Mutating a minibinder against nuclear protein SET

The target is nuclear protein SET from Haliangium ochraceum: MIALCAFAAGECVMVGKASAVVAKPTVYSVQVGNERHVELAEPATYSNHGCNPNCGLRDNEFGAYDFIAMRPIARGEEILWDYAMSEYELSAPFECRCGARACRGRVSGFRNLSAEHVASFGDLYANYLRSLT

The starting minibinder is: NEKKVTDEVKEKIMQRVYNLDEQILEEIEKEGNEELLEEVEKVLEEMKEEVNEVLEEYFGSSEFEAFPEVKYVVSKYEKKIFNIMQEFEEKEKQ

Predicted complex (target, then binder):
């Protein structure tokens, strides 16, 4: 996902909408609660993970998330969010290629994050995860 | 989920890429520049070809291994489209 316009910090970059409820994670899904997963409609499905994200998540009325700029985003920047903002434990942990200086290498979900890392999200991560902290 | 890349999975992924491409073209049409639209159409055909190549490479592998590579390809071509849009914008200023 490439930003076609600039965004100020706090602006909604993209509205994620649940297109289906699924029993188990799919490549199209995000976690919205304990054992609750929804598939996202395009274009949000194509948003990549970044260990230095420029977007965070806010629960929305469509059963998924608004993507909120954590800092100013210029035109042509890639929209990146940390998948640990919604995924408690990734069904398929992966070796990250985001290129961030502080890249954590292996991305496995919220369960394995340090408290300092979680604090870096501010309040822009899934409500169901915020209730665990 | 151990869903493997099969012909059926490839078809589903390609259909979702076609849906994304349609949305991109609708946005580009709003610019009202036929030459820009034609250039973007060519780039989107190249993207679909490269996505198909990735899915062929990952045939029989986990869908969870293949789909991140598809998303990286999509982002690469979206950046290429953005650069083309900037070139057309600069030409209009000159």
């Amino acid at each position: 996902m490439i930003a076609l316009c600039a965004f100020a910090a706090g602006e909604c970059v993209m509205v994620g909408k649940a297109s289906a409820v699924v029993a188990k994670p799919t490549v199209y899904s995000v976690q919205v609660g304990n054992e609750r997963h929804v598939e996202l409609a395009e274009p949000a499905t194509y948003s990549n993970h970044g260990c230095n994200p420029n977007c965070g998540l806010r629960d929305n009325e469509f059963g998924a998330y608004d993507f909120i700029a954590m800092r100013p985003i210029a035109r042509g920047e890639e929209i990146l969010w940390d998948y640990a903002m919604s995924e408690y434990e990734l069904s398929a942990p992966f070796e990250c290629r985001c290129g961030a200086r502080a890249c954590r290498g292996r991305v496995s979900g919220f369960r394995n994050l340090s408290a300092e890392h979680v604090a870096s999200f501010g309040d822009l991560y899934a409500n169901y995860l915020r209730s665990l902290t | 989920n151990e869903k493997k890349v099969t012909d059926e999975v490839k078809e589903k992924i390609m259909q979702r890429v076609y849906n994304l491409d349609e949305q991109i073209l609708e946005e580009i049409e709003k610019e009202g520049n036929e030459e820009l639209l034609e250039e973007v159409e060519k780039v989107l055909e190249e993207m679909k070809e490269e996505v198909n190549e990735v899915l062929e490479e990952y045939f029989g592998s986990s869908e969870f291994e293949a789909f991140p590579e598809v998303k990286y390809v999509v982002s690469k071509y979206e950046k290429k489209i953005f650069n083309i849009m900037q070139e057309f914008e600069e030409k209009e200023k000159q």

Every structure and binding outcome here is predicted by computer, not measured.

1. What does R16Q+Y72F+S75E do to the starting design? It ranks about the same. In binder helix 1, Gln16 gives up arginine's salt bridge to target Glu42 but packs against target Tyr46. In helix 3, Phe72 leaves target Asn48 and Arg97, while Glu75 puts a like charge beside target Glu78. New polar bonds from binder Lys12 and Asn19 may offset these costs.

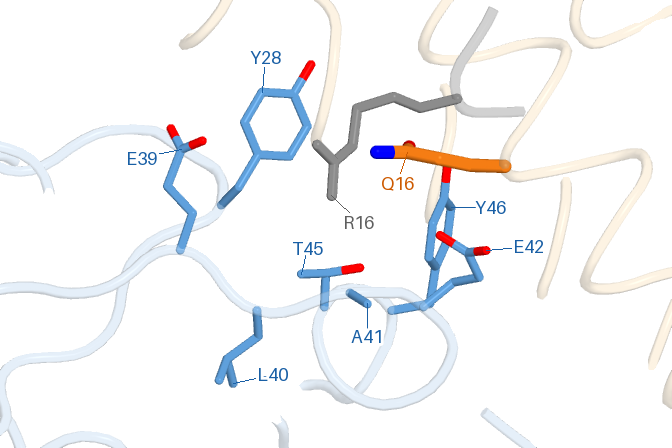
R16Q near target Tyr28, Glu42 and Tyr46, with the old side chain gray, the new one orange and target residues blue. Only one of the repeated predictions is pictured each time, with dashes for its possible hydrogen bonds; a bond that most other predictions lack is treated as absent in the text.

2. How does E63R+F82D+E89V, all in helix 3, compare? The mutant ranks worse than the start. Arg63 still touches target Val27. Asp82 gains a salt bridge to target Arg75 but loses phenylalanine's packing there and on Gly76, and Val89 drops the original bridge to Arg75. Relocating the charge pair apparently fails to cover the losses.

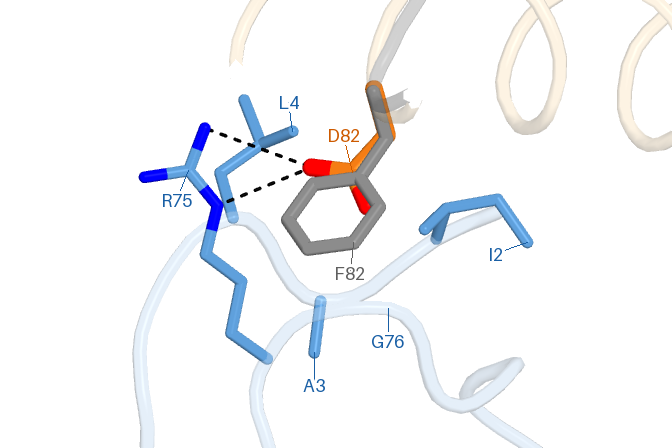
F82D with target Ile2, Arg75 and Gly76.

3. What about F64L+Y72F? This pair ranks worse. In helix 3, Phe64 spanned target Thr26, Val27 and Ala92, whereas the smaller leucine reaches only Ala92. Phe72 keeps target Arg97 but loses Asn48. A broad ring seems to suit position 64, though either mutation could be responsible.

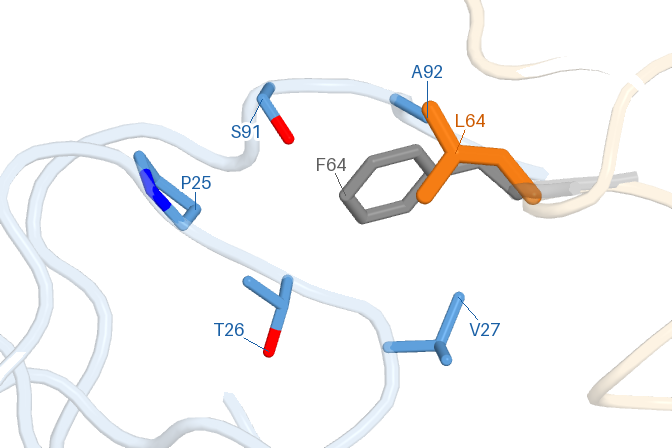
F64L with target Thr26, Val27 and Ala92.

4. Where does E78K+F82H place? It ranks below the start. Binder Lys78 loses glutamate's hydrogen bond to the backbone of target Met1, plausibly because lysine cannot accept one. His82 bonds to the target's Gly76 backbone but leaves Ile2 and Arg75, and binder Arg16 also sheds contacts.

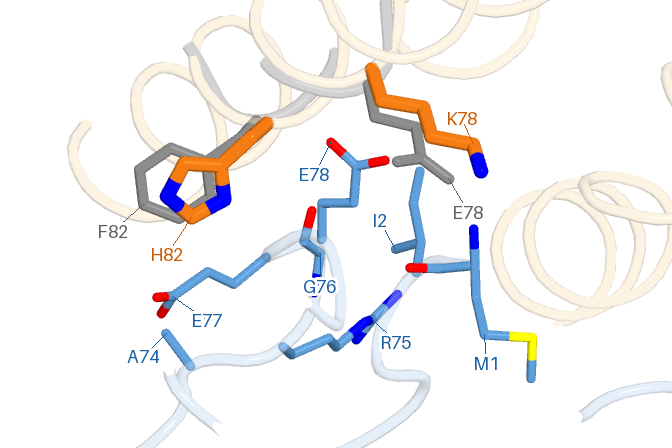
F82H and E78K with target Met1, Ile2, Arg75 and Gly76, the old binder overlaid on the new pose.

5. What comes of I13M+F67D+E78D? The ranking is worse. Phe67 in helix 3 lay against target Val27, Tyr28, Thr45 and Tyr46, and aspartate retains only Val27. A small charged group on this largely nonpolar patch is the likeliest cost. Binder Asp78 also stops packing on target Ile2, while position 13 in helix 1 remains peripheral.

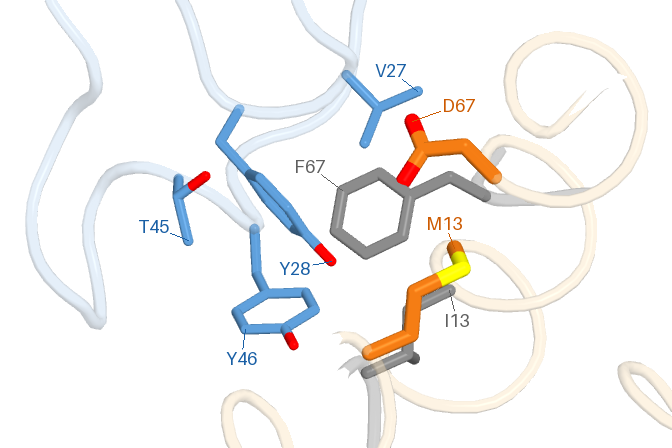
F67D and I13M with target Val27, Tyr28, Thr45 and Tyr46.

6. How does R16Q+L20A+F67Y fare? It ranks worse than the start. In helix 1, Gln16 makes none of arginine's polar bonds here, and Ala20 is too short to reach target Pro43. Tyr67 replaces packing on target Thr45 with a hydrogen bond, which may not repay the thinner coverage.

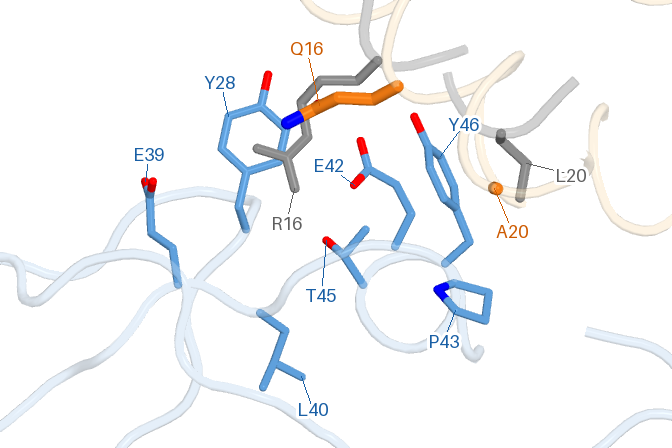
R16Q and L20A with target Tyr28, Glu42, Pro43 and Tyr46.

7. What happens with E2H+F82V? It ranks better and becomes the current lead. Glu2, in the binder's opening loop, had no lasting contact, but histidine bonds to the target's Ser91 backbone and rests on Ala92. Val82 releases target Ile2 while keeping Arg75 and Gly76. The added anchor may explain the gain, although neither mutation is tested alone.

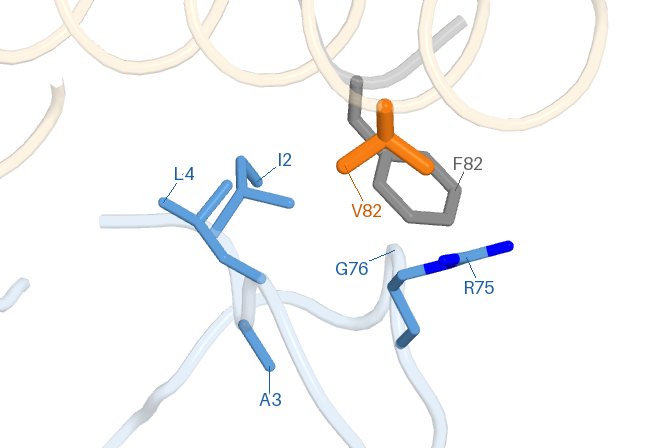
F82V with target Ile2, Arg75 and Gly76.

8. What does I13M+F64Y+P68R bring? Ranking better still, it takes over as the current lead. Tyr64 preserves the ring's packing and adds hydrogen bonds to target Ser91 and the Thr26 backbone. Arg68 reaches target Phe94 from helix 3, where proline made no lasting contact, and Met13 only grazes the target. Extra bonds with no sacrifice of packing probably help.

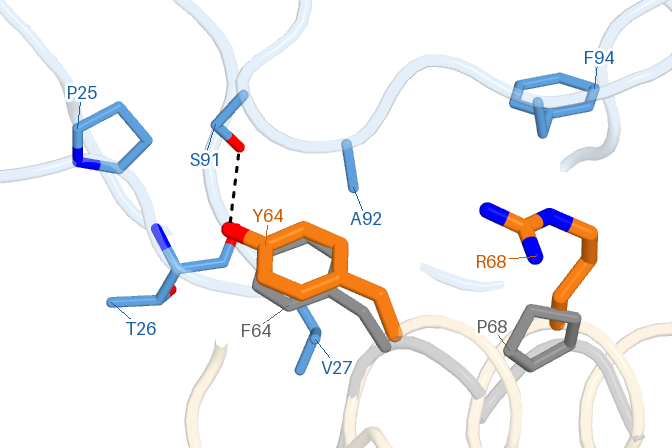
F64Y and P68R with target Thr26, Val27, Ser91, Ala92 and Phe94.

9. How does R16L+F67Y compare with the current lead? It ranks far worse. Leu16 has no polar side chain, and loses target Glu42 and the bond to the Leu40 backbone. Tyr67 hydrogen-bonds to target Thr45 but no longer packs on it or Tyr46. Weakening two neighboring contacts at once could account for so large a drop.

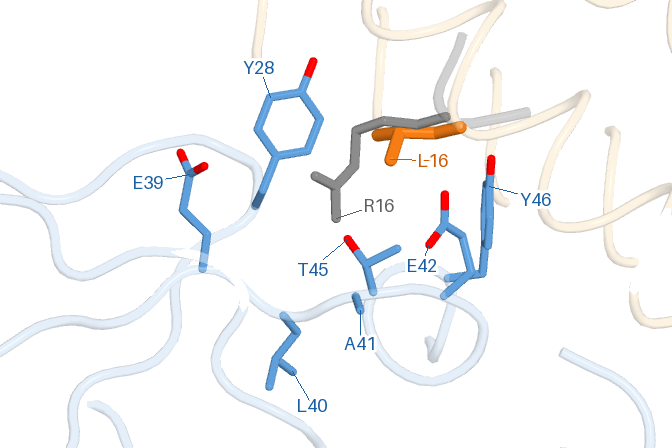
R16L with target Tyr28, Leu40, Glu42 and Tyr46.

10. What is the effect of K71Q+Y72W+K79F in helix 3? The mutant ranks worse. Gln71 swaps lysine's hydrogen bond to target Tyr83 for one to the Thr45 backbone. Trp72 loses target Asn48 and Arg97, and Phe79 merely brushes target Ile2, where lysine packed. The larger rings seem to fit poorly.

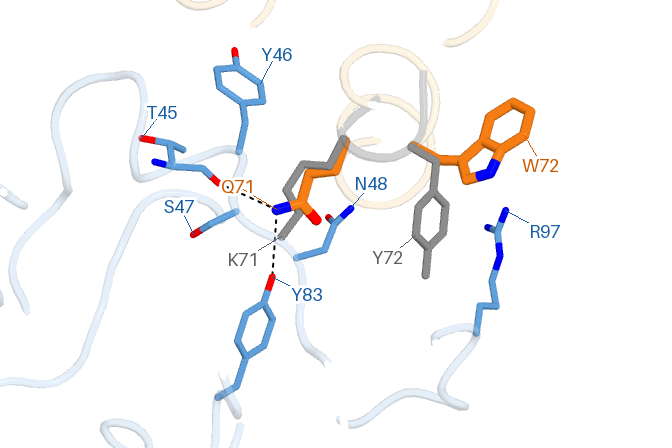
K71Q and Y72W with target Thr45, Tyr46, Asn48, Tyr83 and Arg97.

11. Where does R16Q+S75R land? It ranks level with the current lead. Gln16 again trades the salt bridge to target Glu42 for closer engagement with Tyr46. Arg75 of the binder pairs with target Glu78 but gives up serine's hydrogen bonds to Met1 and Asn48. The exchanges appear to balance.

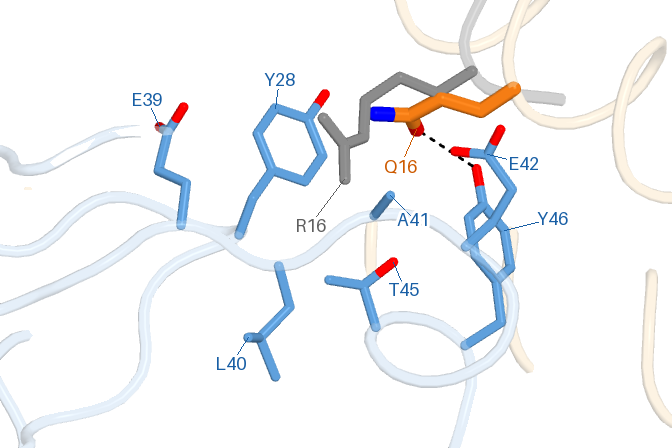
R16Q with target Tyr28, Glu42 and Tyr46.

12. And E69H+E78D? This one ranks worse. His69 in helix 3 forfeits the salt bridge to target Arg97. Binder Asp78 keeps its bond to the target's Ile2 backbone, but the shorter chain no longer packs on Met1. Lost charge pairing and reduced reach may both matter.

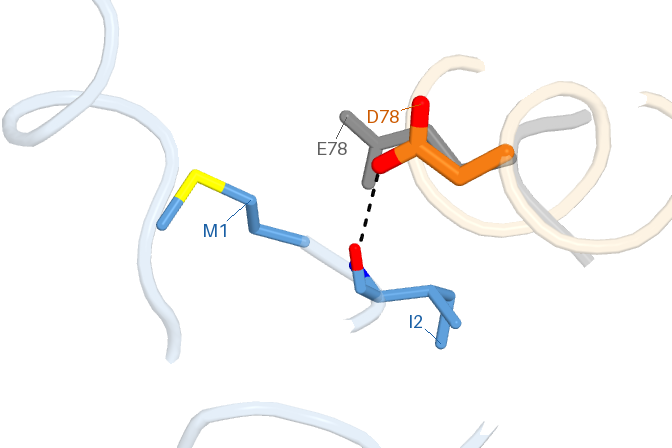
E78D with target Met1 and Ile2.

13. What follows from E78S+Q86D? The ranking is essentially unchanged, and the current lead stays. Binder Ser78 still touches target Ile2 but loses its backbone bond and the Met1 contact. Farther along helix 3, Asp86 turns a glancing contact with target Arg75 into a salt bridge, possibly compensating.

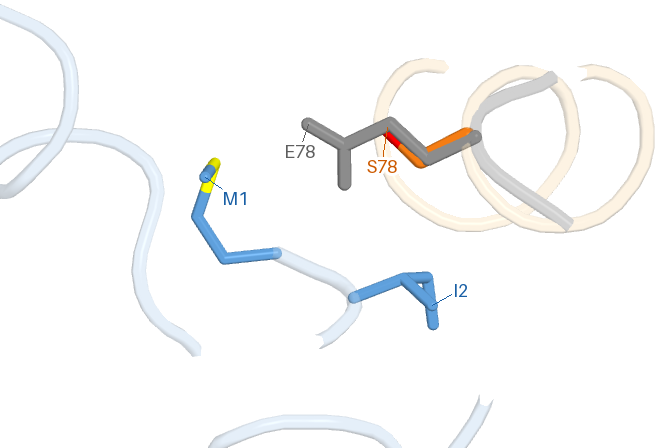
E78S with target Met1 and Ile2.

14. How does R16Q+M85W do? It ranks better and is carried forward as the current lead. Gln16 packs against target Tyr28, Glu42 and Tyr46 and hydrogen-bonds to Tyr46. In helix 3, Trp85 lies against target Arg75, which methionine only skimmed. Indole suits arginine's flat, charged group, and since earlier R16Q mutants brought no gain, tryptophan is the likelier contributor, though this is unproven.

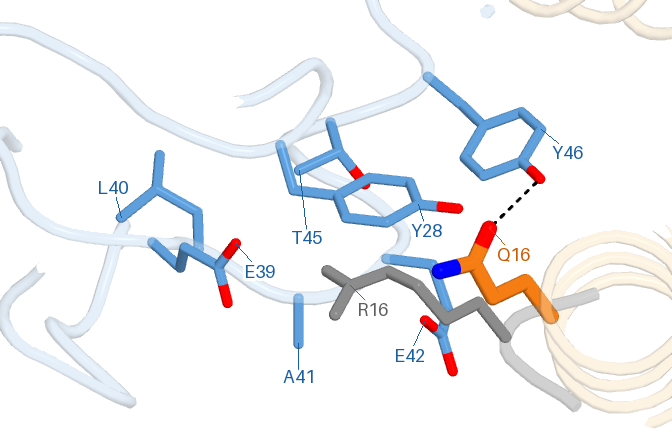
R16Q with target Tyr28, Glu42 and Tyr46.

15. What does E63K+Y72K change? It ranks worse than the current lead. Lys63 keeps the contact with target Val27, but Lys72 loses tyrosine's packing on target Asn48 and Arg97, perhaps repelled by the arginine. Binder His2 also comes away from target Ser91 and Ala92.

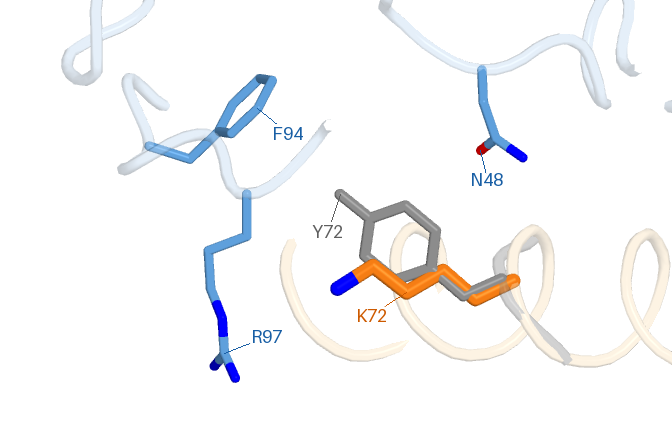
Y72K with target Asn48, Phe94 and Arg97.

16. How does Q23L+R68V turn out? The mutant ranks worse. Leu23 in helix 1 packs on target Pro43, which glutamine hardly reached, but the short Val68 loses target Phe94. Binder His2 detaches and Tyr64 loses its bond to target Thr26, suggesting that Arg68 helps steady this edge of the interface.

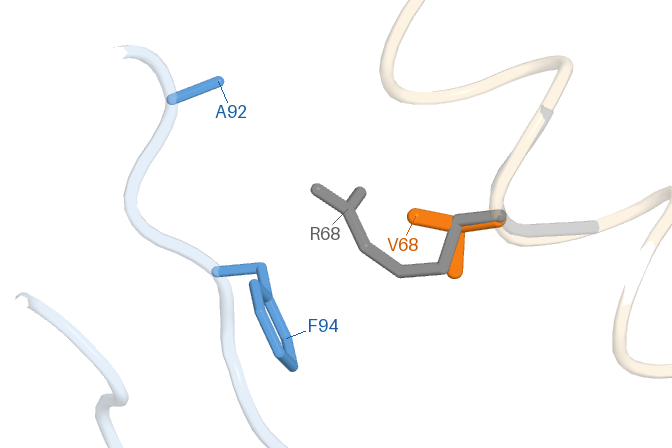
R68V with target Ala92 and Phe94.

17. What about H2F+N19S+E63D? It ranks on a par with the current lead, which is kept. Phe2 replaces histidine's hydrogen bond with packing on target Ser91 and still covers Ala92. Ser19 in helix 1 maintains the bond to target Glu42, and Asp63 still meets target Val27. Each replacement seems to do a similar job.

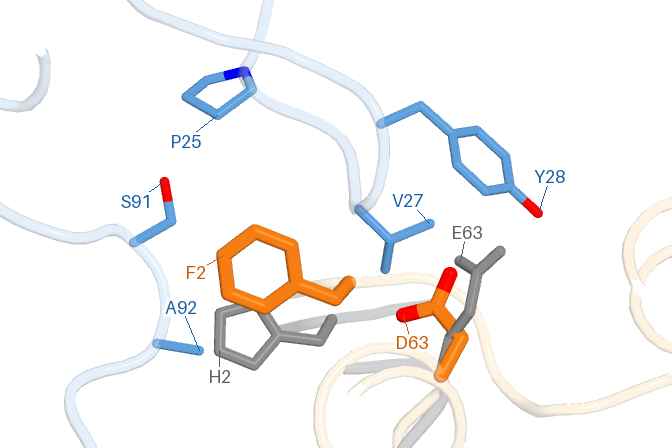
H2F and E63D with target Val27, Ser91 and Ala92.

18. Where does Q16L+L20Y+E78A rank? It ranks worse. Leu16 keeps its packing but cannot hydrogen-bond through its side chain, and Ala78 loses the bond to the target's Ile2 backbone. The bulkier Tyr20 bonds there instead, leaving target Glu42 and Pro43. Binder Val17, Phe67 and Val74 all lose target Tyr46, which suggests a disturbed core.

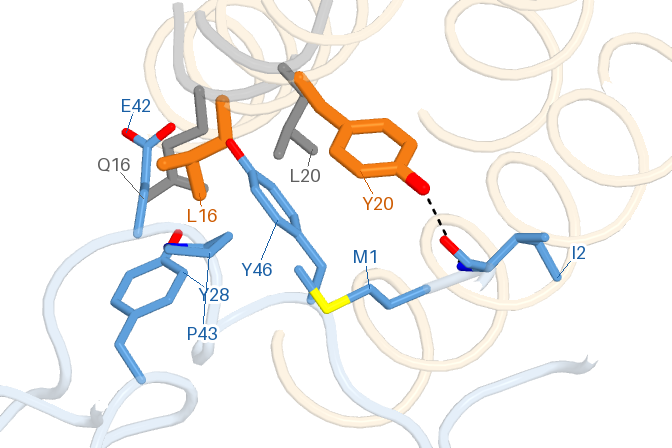
Q16L and L20Y with target Ile2, Tyr28, Glu42, Pro43 and Tyr46.

The best design is mutant 14, carrying E2H+I13M+R16Q+F64Y+P68R+F82V+M85W. It ranks far better than the start, and its interface is predicted with confidence.

Its sequence is: NHKKVTDEVKEKMMQQVYNLDEQILEEIEKEGNEELLEEVEKVLEEMKEEVNEVLEEYFGSSEYEAFREVKYVVSKYEKKIVNIWQEFEEKEKQ

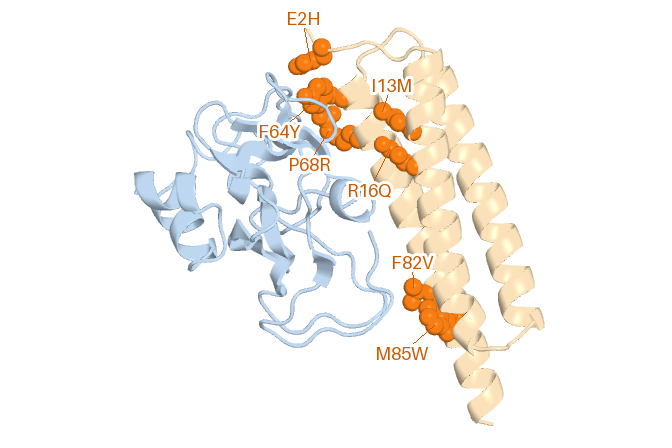
The final complex, with the target pale blue, the binder pale orange and side chains that differ from the start as orange spheres.

What does this target want from a binder? The predictions favor close packing around target Tyr46, supplied by binder Val17, Leu20, Phe67, Lys71 and Val74, with a polar glutamine or arginine at 16 beside target Glu42. On one flank, they favor Tyr64 against target Thr26, Val27 and Ser91, a ring at binder position 2 over target Ala92, and the long Arg68 reaching target Phe94. Binder Glu69 and Tyr72 supply a complementary charge and a ring for target Arg97. On the other flank, binder Glu78 bonds to the target's N-terminal backbone, while Val82, Trp85 and Glu89 surround target Arg75 with packing and an opposite charge.

The predictions disfavor mutants with leucine at binder position 16, alanine or tyrosine at 20, leucine at 64, aspartate or tyrosine at 67, valine at 68, or lysine or tryptophan at 72. Shortening binder Glu78 is tolerated only in the mutant that adds a salt bridge elsewhere. Because the mutations all come in groups, these preferences are inferences, but together they favor adding contacts at the rim while preserving the packed center.